# Interface replacements in a minibinder against a Blastopirellula protein

The target is the carboxypeptidase regulatory-like domain-containing protein from Blastopirellula.

Target sequence: MKTRKAVGLGLVALLIGTLGCTAERRLPDRIDVTGKVTLGGEPLPAGSISFSSEKDIADGMVASADIKDGQYAAKVPLGEKKVVIHSIIQTSDPAHEFMDLIPVQYNKKSTLTADVSVGNSEFDFHLTK

Starting binder sequence: DVEELLRALDNNDKDGARRAARRIKRKLEAAGPDSYKDYDDALRYIWYILFALRDDYDDLFFAKLYAYMYAELAASQ

The two are predicted to dock like this:
Amino acid sequence: MKTRKAVGLGLVALLIGTLGCTAERRLPDRIDVTGKVTLGGEPLPAGSISFSSEKDIADGMVASADIKDGQYAAKVPLGEKKVVIHSIIQTSDPAHEFMDLIPVQYNKKSTLTADVSVGNSEFDFHLTK
Amino acid sequence: DVEELLRALDNNDKDGARRAARRIKRKLEAAGPDSYKDYDDALRYIWYILFALRDDYDDLFFAKLYAYMYAELAASQ
Repeated sequence: MKTRKAVGLGLVALLIGTLGCTAERRLPDRIDVTGKVTLGGEPLPAGSISFSSEKDIADGMVASADIKDGQYAAKVPLGEKKVVIHSIIQTSDPAHEFMDLIPVQYNKKSTLTADVSVGNSEFDFHLTK
Repeated sequence: DVEELLRALDNNDKDGARRAARRIKRKLEAAGPDSYKDYDDALRYIWYILFALRDDYDDLFFAKLYAYMYAELAASQ
């Protein structure tokens, strides 16, 4: 018996009908992708994760989800994805009203990837400060 | 306000998008957390949009992504 606990209701996804099934429409348009995110060894309390490819961008099918308590769940199209992670906060410093707690090597300059497939749908990201 | 934000982003009008996003933020903050089912999520999406529109960050794709997420959340209210 498998125990499946759906991650919270904070999931937001752009859903576009797909026509790209190669095997007689047996492949789903999107699958459930889950995982953990840590920063400096600690669960990331709050943030955002996105999964995209050039095709997803062109088709309007980029997937995003909230990260809450170091966990996320998203519905992500199959294939290789570039992964971008943010944790933006509003600060009380007038010189830096908004800050991203995630270093640029995990967002603007991200090299994080995930190869999303039916048998490979859990991806953990352990980020360093 | 949401429609104004999306139109500004579609037209690459960063100043217009920034103004619209700040107006939304002020309205959310004035209404308070009891006025929205997903207040914290809504406010964070606006923070993400405004961060993406910083002159030293300037990521219109990221701004659009979170503007669509905000619009979807607002429509579900």

All structures and outcomes described here are computed predictions, plausible but not checked by measurement.

## Helix 3 and its neighbours

Trial 1. It seems that F51→R, placed in the starting design, is unfavorable to predicted binding. On binder helix 3, F51 rests against target I88, F98, M99 and D100. Arginine brings a charge to this largely hydrophobic patch, a likely mismatch, although the variant cannot be placed reliably on the target. The starting design remains the current lead.

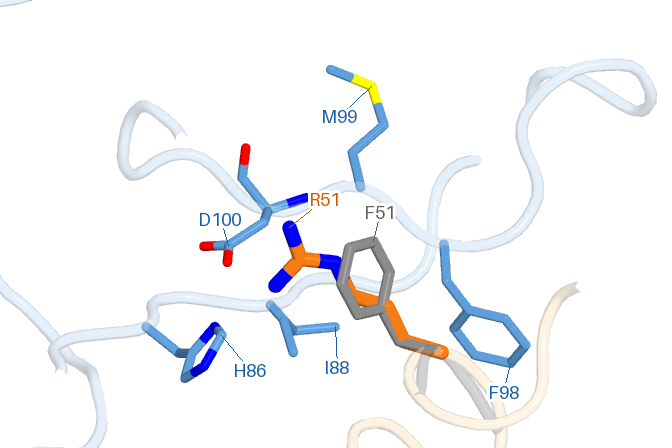
F51→R laid onto the earlier design's pose, with the old side chain gray, the new one orange, and target H86, I88, F98, M99 and D100 blue. In every panel, a dashed line is a polar contact in that particular model; the text follows the consensus of the predictions, so the two can differ.

Trial 2. If the binder takes on E29→Q and D41→V, its engagement with the target will likely be impaired. E29 on helix 2 only grazes target Q90, while D41 on helix 3 forms a salt bridge with target K68. Valine cannot make that bridge, but with two replacements and no dependable bound structure, the cause stays open.

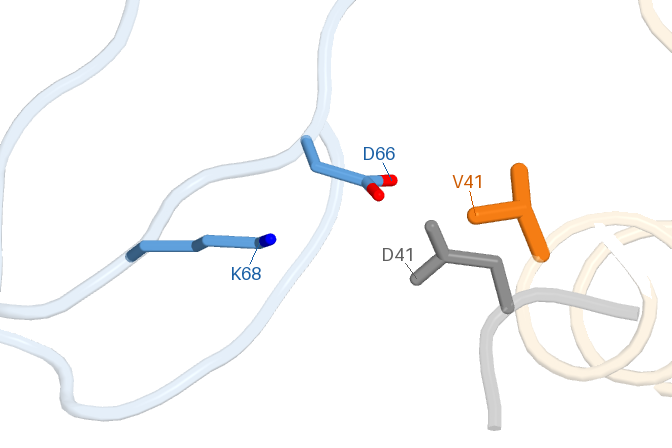
D41→V beside target D66 and K68.

Trial 3. With Y48→E and M69→R introduced, predicted affinity rises sharply. Binder E48 keeps the tyrosine's contact with target I88 and turns simple packing against target S48 into a hydrogen bond. On helix 4, where methionine only leaned on target S64, R69 hydrogen-bonds to that serine's side chain and backbone, touches target A65 and forms a salt bridge with target D66. These polar strand residues appear to welcome polar partners. Both replacements enter the current lead, their separate shares unknown.

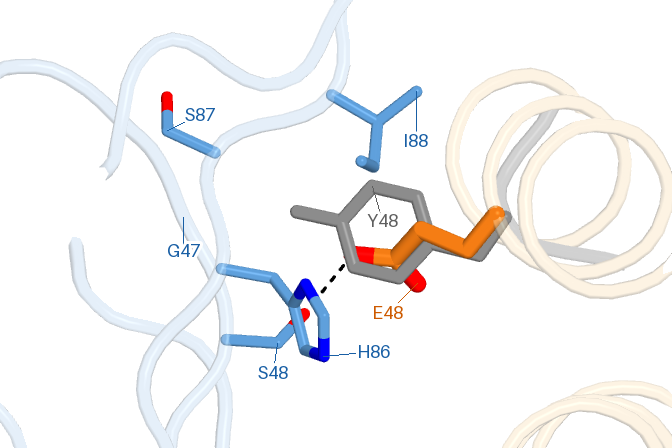
Y48→E among target G47, S48, H86, S87 and I88.

Trial 4. With F62→Y, the modelled affinity rises. The phenylalanine on binder helix 4 lies against target V84, whereas tyrosine meets target H86 and hydrogen-bonds to it. Binder Y66 also gains a hydrogen bond to target S48. The hydroxyl probably helps by giving the ring a polar partner, and Y62 is carried forward.

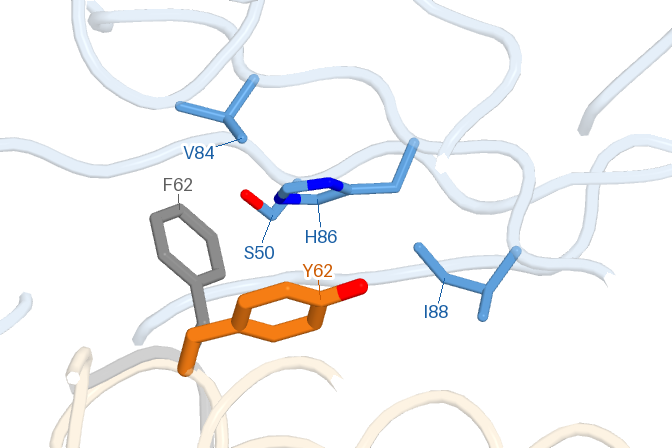
F62→Y near target S50, V84, H86 and I88.

Trial 5. Basically, R44→H leaves predicted binding about where it is. Arginine on helix 3 hydrogen-bonds to the backbone of target G47 and pairs with target D66, while the shorter histidine finds no lasting partner. Those links seem dispensable here, though the current lead keeps R44.

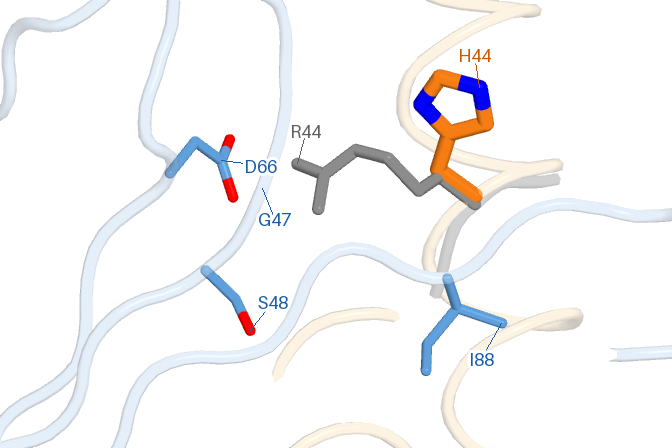
R44→H with target G47, S48, D66 and I88.

Trial 6. Binding after F51→H and R69→L is predicted to be much weaker, and no reliable bound arrangement emerges. Histidine offers a smaller, more polar ring to the patch around target F98. Leucine cannot reproduce arginine's polar links to target S64 and D66. Either loss could contribute.

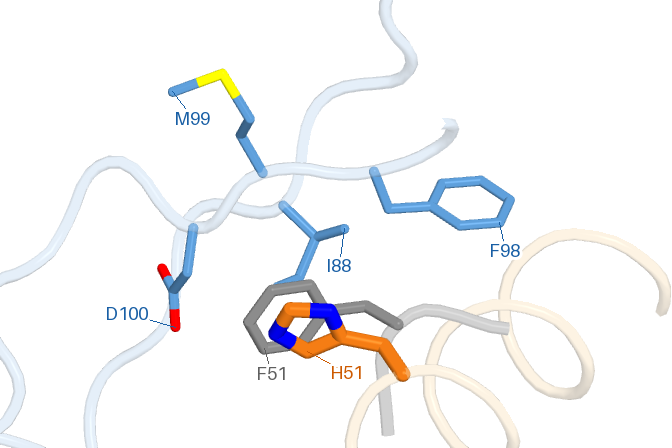
F51→H with target I88, F98, M99 and D100.

## The loop, helix 4 and the contacts around target D66

Trial 7. It seems that Y57→F and F61→I, placed in the current lead, are inconsequential for predicted binding. In the binder loop, F57 gives up the hydrogen bond to target N107 but keeps the packing and backbone hydrogen bond with target K108, and touches target H86. On helix 4, I61 merely brushes target I57, where phenylalanine covered target I57 and V62. Neither the loop hydroxyl nor the ring at 61 looks essential. The pair is not adopted.

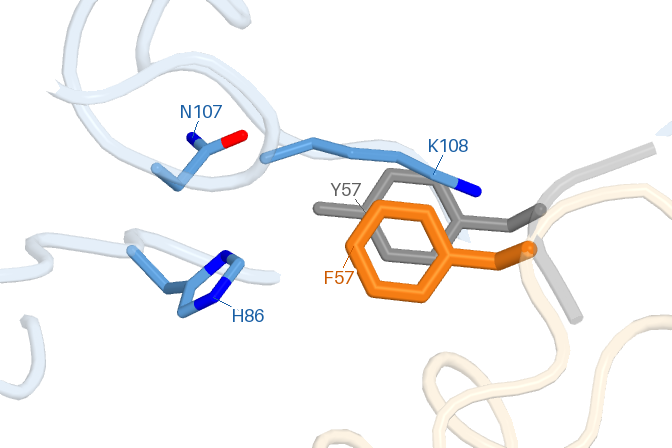
Y57→F beside target H86, N107 and K108.

Trial 8. If the binder takes on R69→K, its engagement will likely be preserved. Lysine keeps the positive charge but only skims target S64 and D66, so arginine's hydrogen bonds appear unnecessary. Charge alone may suffice, or binder E48 may account for much of trial 3. R69 stays.

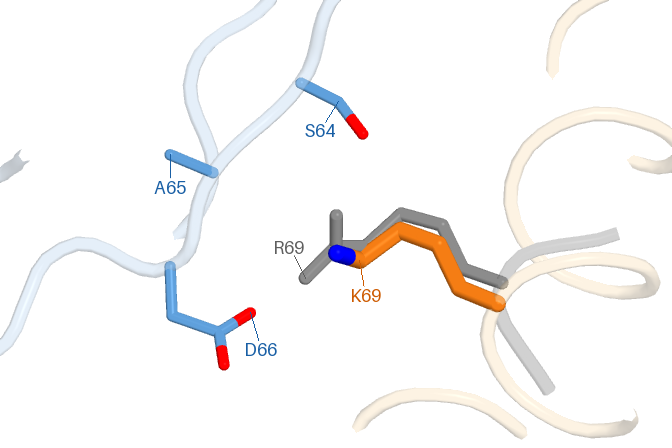
R69→K alongside target S64, A65 and D66.

Trial 9. With D41→Q introduced, computed affinity holds steady. Aspartate is attracted to target K68 but sits near the like-charged target D66. Neutral glutamine simply rests against D66, so the lost attraction and relieved repulsion may cancel. Binder R44 also loses its salt bridge, and binder Y62 its contacts with target H86, at no evident net cost. D41 stays.

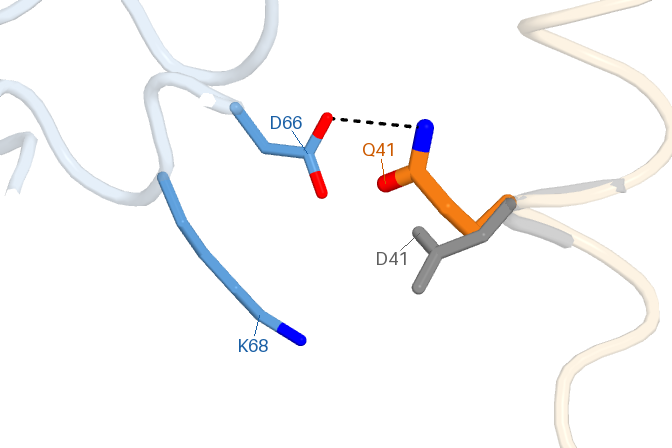
D41→Q near target D66 and K68.

Trial 10. With Y57→F and Y66→L, predicted affinity falls steeply, and the binder has no trustworthy placement. Both replacements remove hydroxyls, from side chains that hydrogen-bond to target N107 and S48 respectively, and leucine also removes the ring lying against S48. Because F57 is tolerated in trial 7, suspicion falls on position 66, although that replacement is not tested alone.

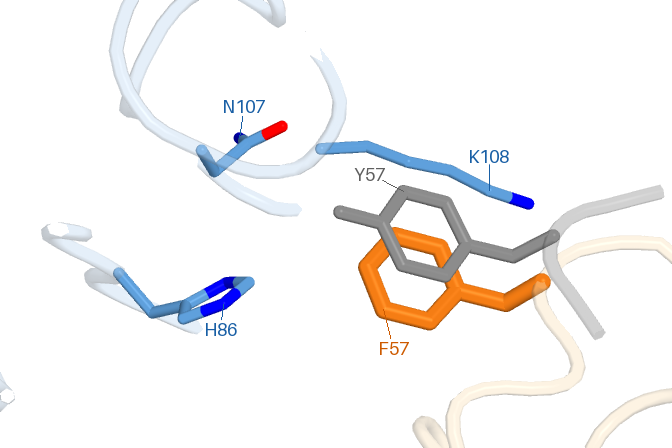
Y57→F with target H86, N107 and K108.

Trial 11. Basically, Y57→H with L65→R pushes predicted binding far downward. H57 keeps none of the tyrosine's hold on target N107 and K108. R65 hardly meets target V62 and S64, against which leucine sits, and nearby binder R69 loses part of its grip on S64. A released loop, a charge beside target V62, or both may be responsible.

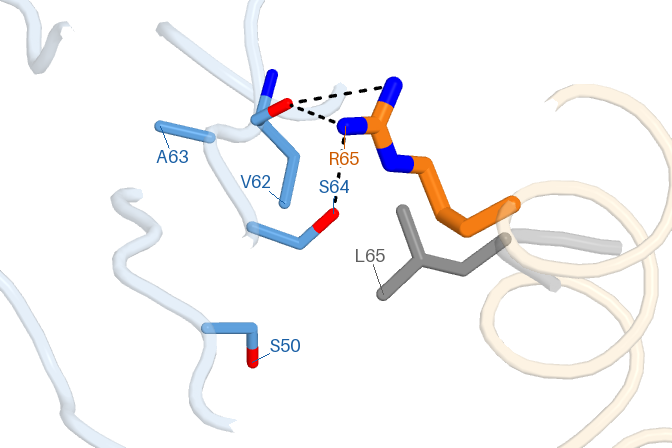
L65→R near target S50, V62, A63 and S64.

## Around target H86 and I88 and the neighbouring strands

Trial 12. Binding after F51→Y is predicted to be weaker. Tyrosine touches the same target residues as phenylalanine: I88, F98, M99 and D100. Binder Y62 loses its hydrogen bond to target H86, but that also happens in neutral trials, so the contacts do not explain the decline. Burying a hydroxyl in this patch may be costly.

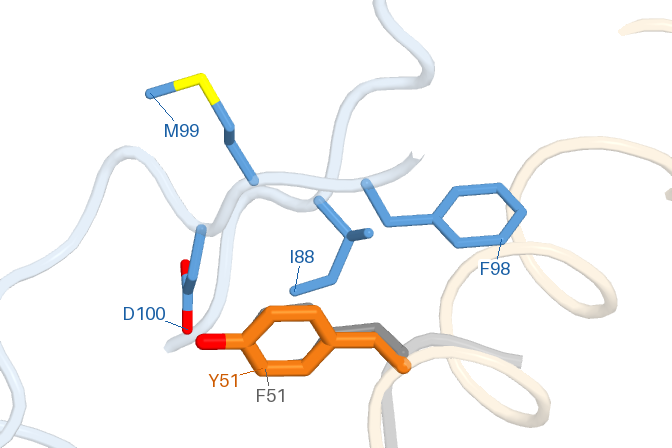
F51→Y against target I88, F98, M99 and D100.

Trial 13. It seems that W47→Y and E48→Y, placed in the current lead, are strongly unfavorable to predicted binding. The smaller ring at binder position 47 retains target I88, Q90 and F98 but loses I89. Restoring tyrosine at 48 removes the hydrogen bond to target S48, and binder K25, Y57 and Y62 also shed contacts. This fits a useful role for E48 without separating it from that of W47.

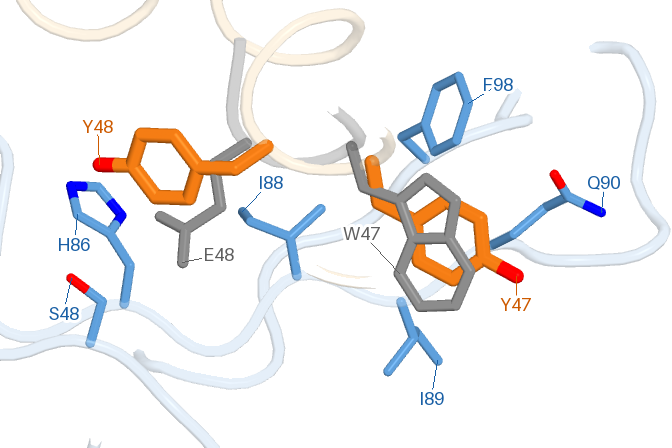
W47→Y and E48→Y with target S48, H86, I88, I89, Q90 and F98.

Trial 14. If the binder takes on L65→N, its engagement will likely be preserved. Asparagine gives up leucine's packing against target V62 and only grazes target S64. That packing seems to matter little, so trial 11 more probably reflects arginine's bulk or charge, or the loop histidine. L65 stays.

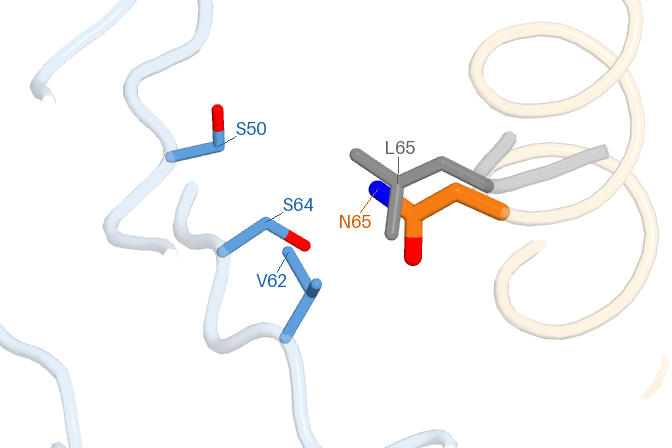
L65→N near target S50, V62 and S64.

Trial 15. With R7→E and A52→M introduced, predicted affinity rises greatly. Alanine on helix 3 makes no stable contact, but the longer methionine reaches target H86. Binder Y62 moves its hydrogen bond from target H86 to S50, and binder R44 gains one to target S48 as binder Y66 loses its own. Position 7 on helix 1 has no steady target partner in either form. Filling space beside H86 is the more direct explanation, though the charge reversal could contribute. Both replacements join the current lead.

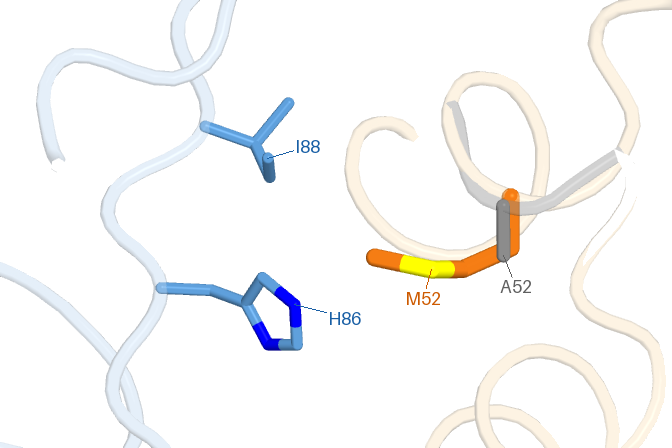
A52→M beside target H86 and I88.

Trial 16. With F51→S and Y62→R, modelled affinity falls a long way. The small serine still meets target I88 and F98 but misses M99 and D100. Arginine keeps the tyrosine's links to target S50 and V84 but leaves H86. Binder R54 and Y57 also lose hydrogen bonds to target F98 and K108 respectively, suggesting that removing both rings loosens the wider interface.

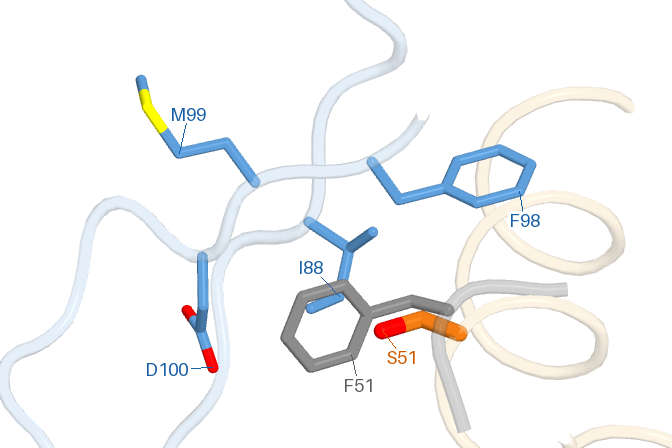
F51→S with target I88, F98, M99 and D100.

## The whole interface

The best design comes from trial 15 and is predicted to bind far better than the start, with a confidently modelled interface. It carries R7→E, Y48→E, A52→M, F62→Y and M69→R.

Final binder sequence: DVEELLEALDNNDKDGARRAARRIKRKLEAAGPDSYKDYDDALRYIWEILFMLRDDYDDLFYAKLYAYRYAELAASQ

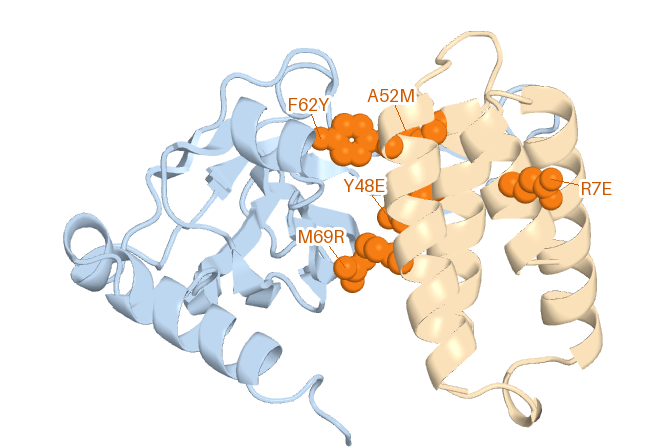
The final complex, with the target pale blue, the binder pale orange and side chains that differ from the start as orange spheres.

The predictions favor a binder that covers the hydrophobic patch around target I88 and F98 with F51 and W47. Phenylalanine at 51 has the clearest support, since arginine and even tyrosine fare worse as single replacements. A longer nonpolar side chain at 52, reaching target H86, appears to extend this packing.

Beside that patch, the predictions favor hydrogen-bonding partners: tyrosine at binder position 62 and, on evidence from paired replacements, glutamate at 48 facing target S48, tyrosine at 66 and a positive residue at 69 near target D66. At loop position 57, either tyrosine or phenylalanine maintains contact with target K108. Binder positions 41, 44, 61 and 65 each tolerate a replacement that sheds contacts, so not every modelled contact carries weight.

The main thing to avoid is added polarity or charge at 51. Valine at 41, tyrosine at 47 or 48, histidine at 57, arginine at 62 or 65, and leucine at 66 or 69 also deserve caution, although each is predicted to weaken binding only as part of a pair.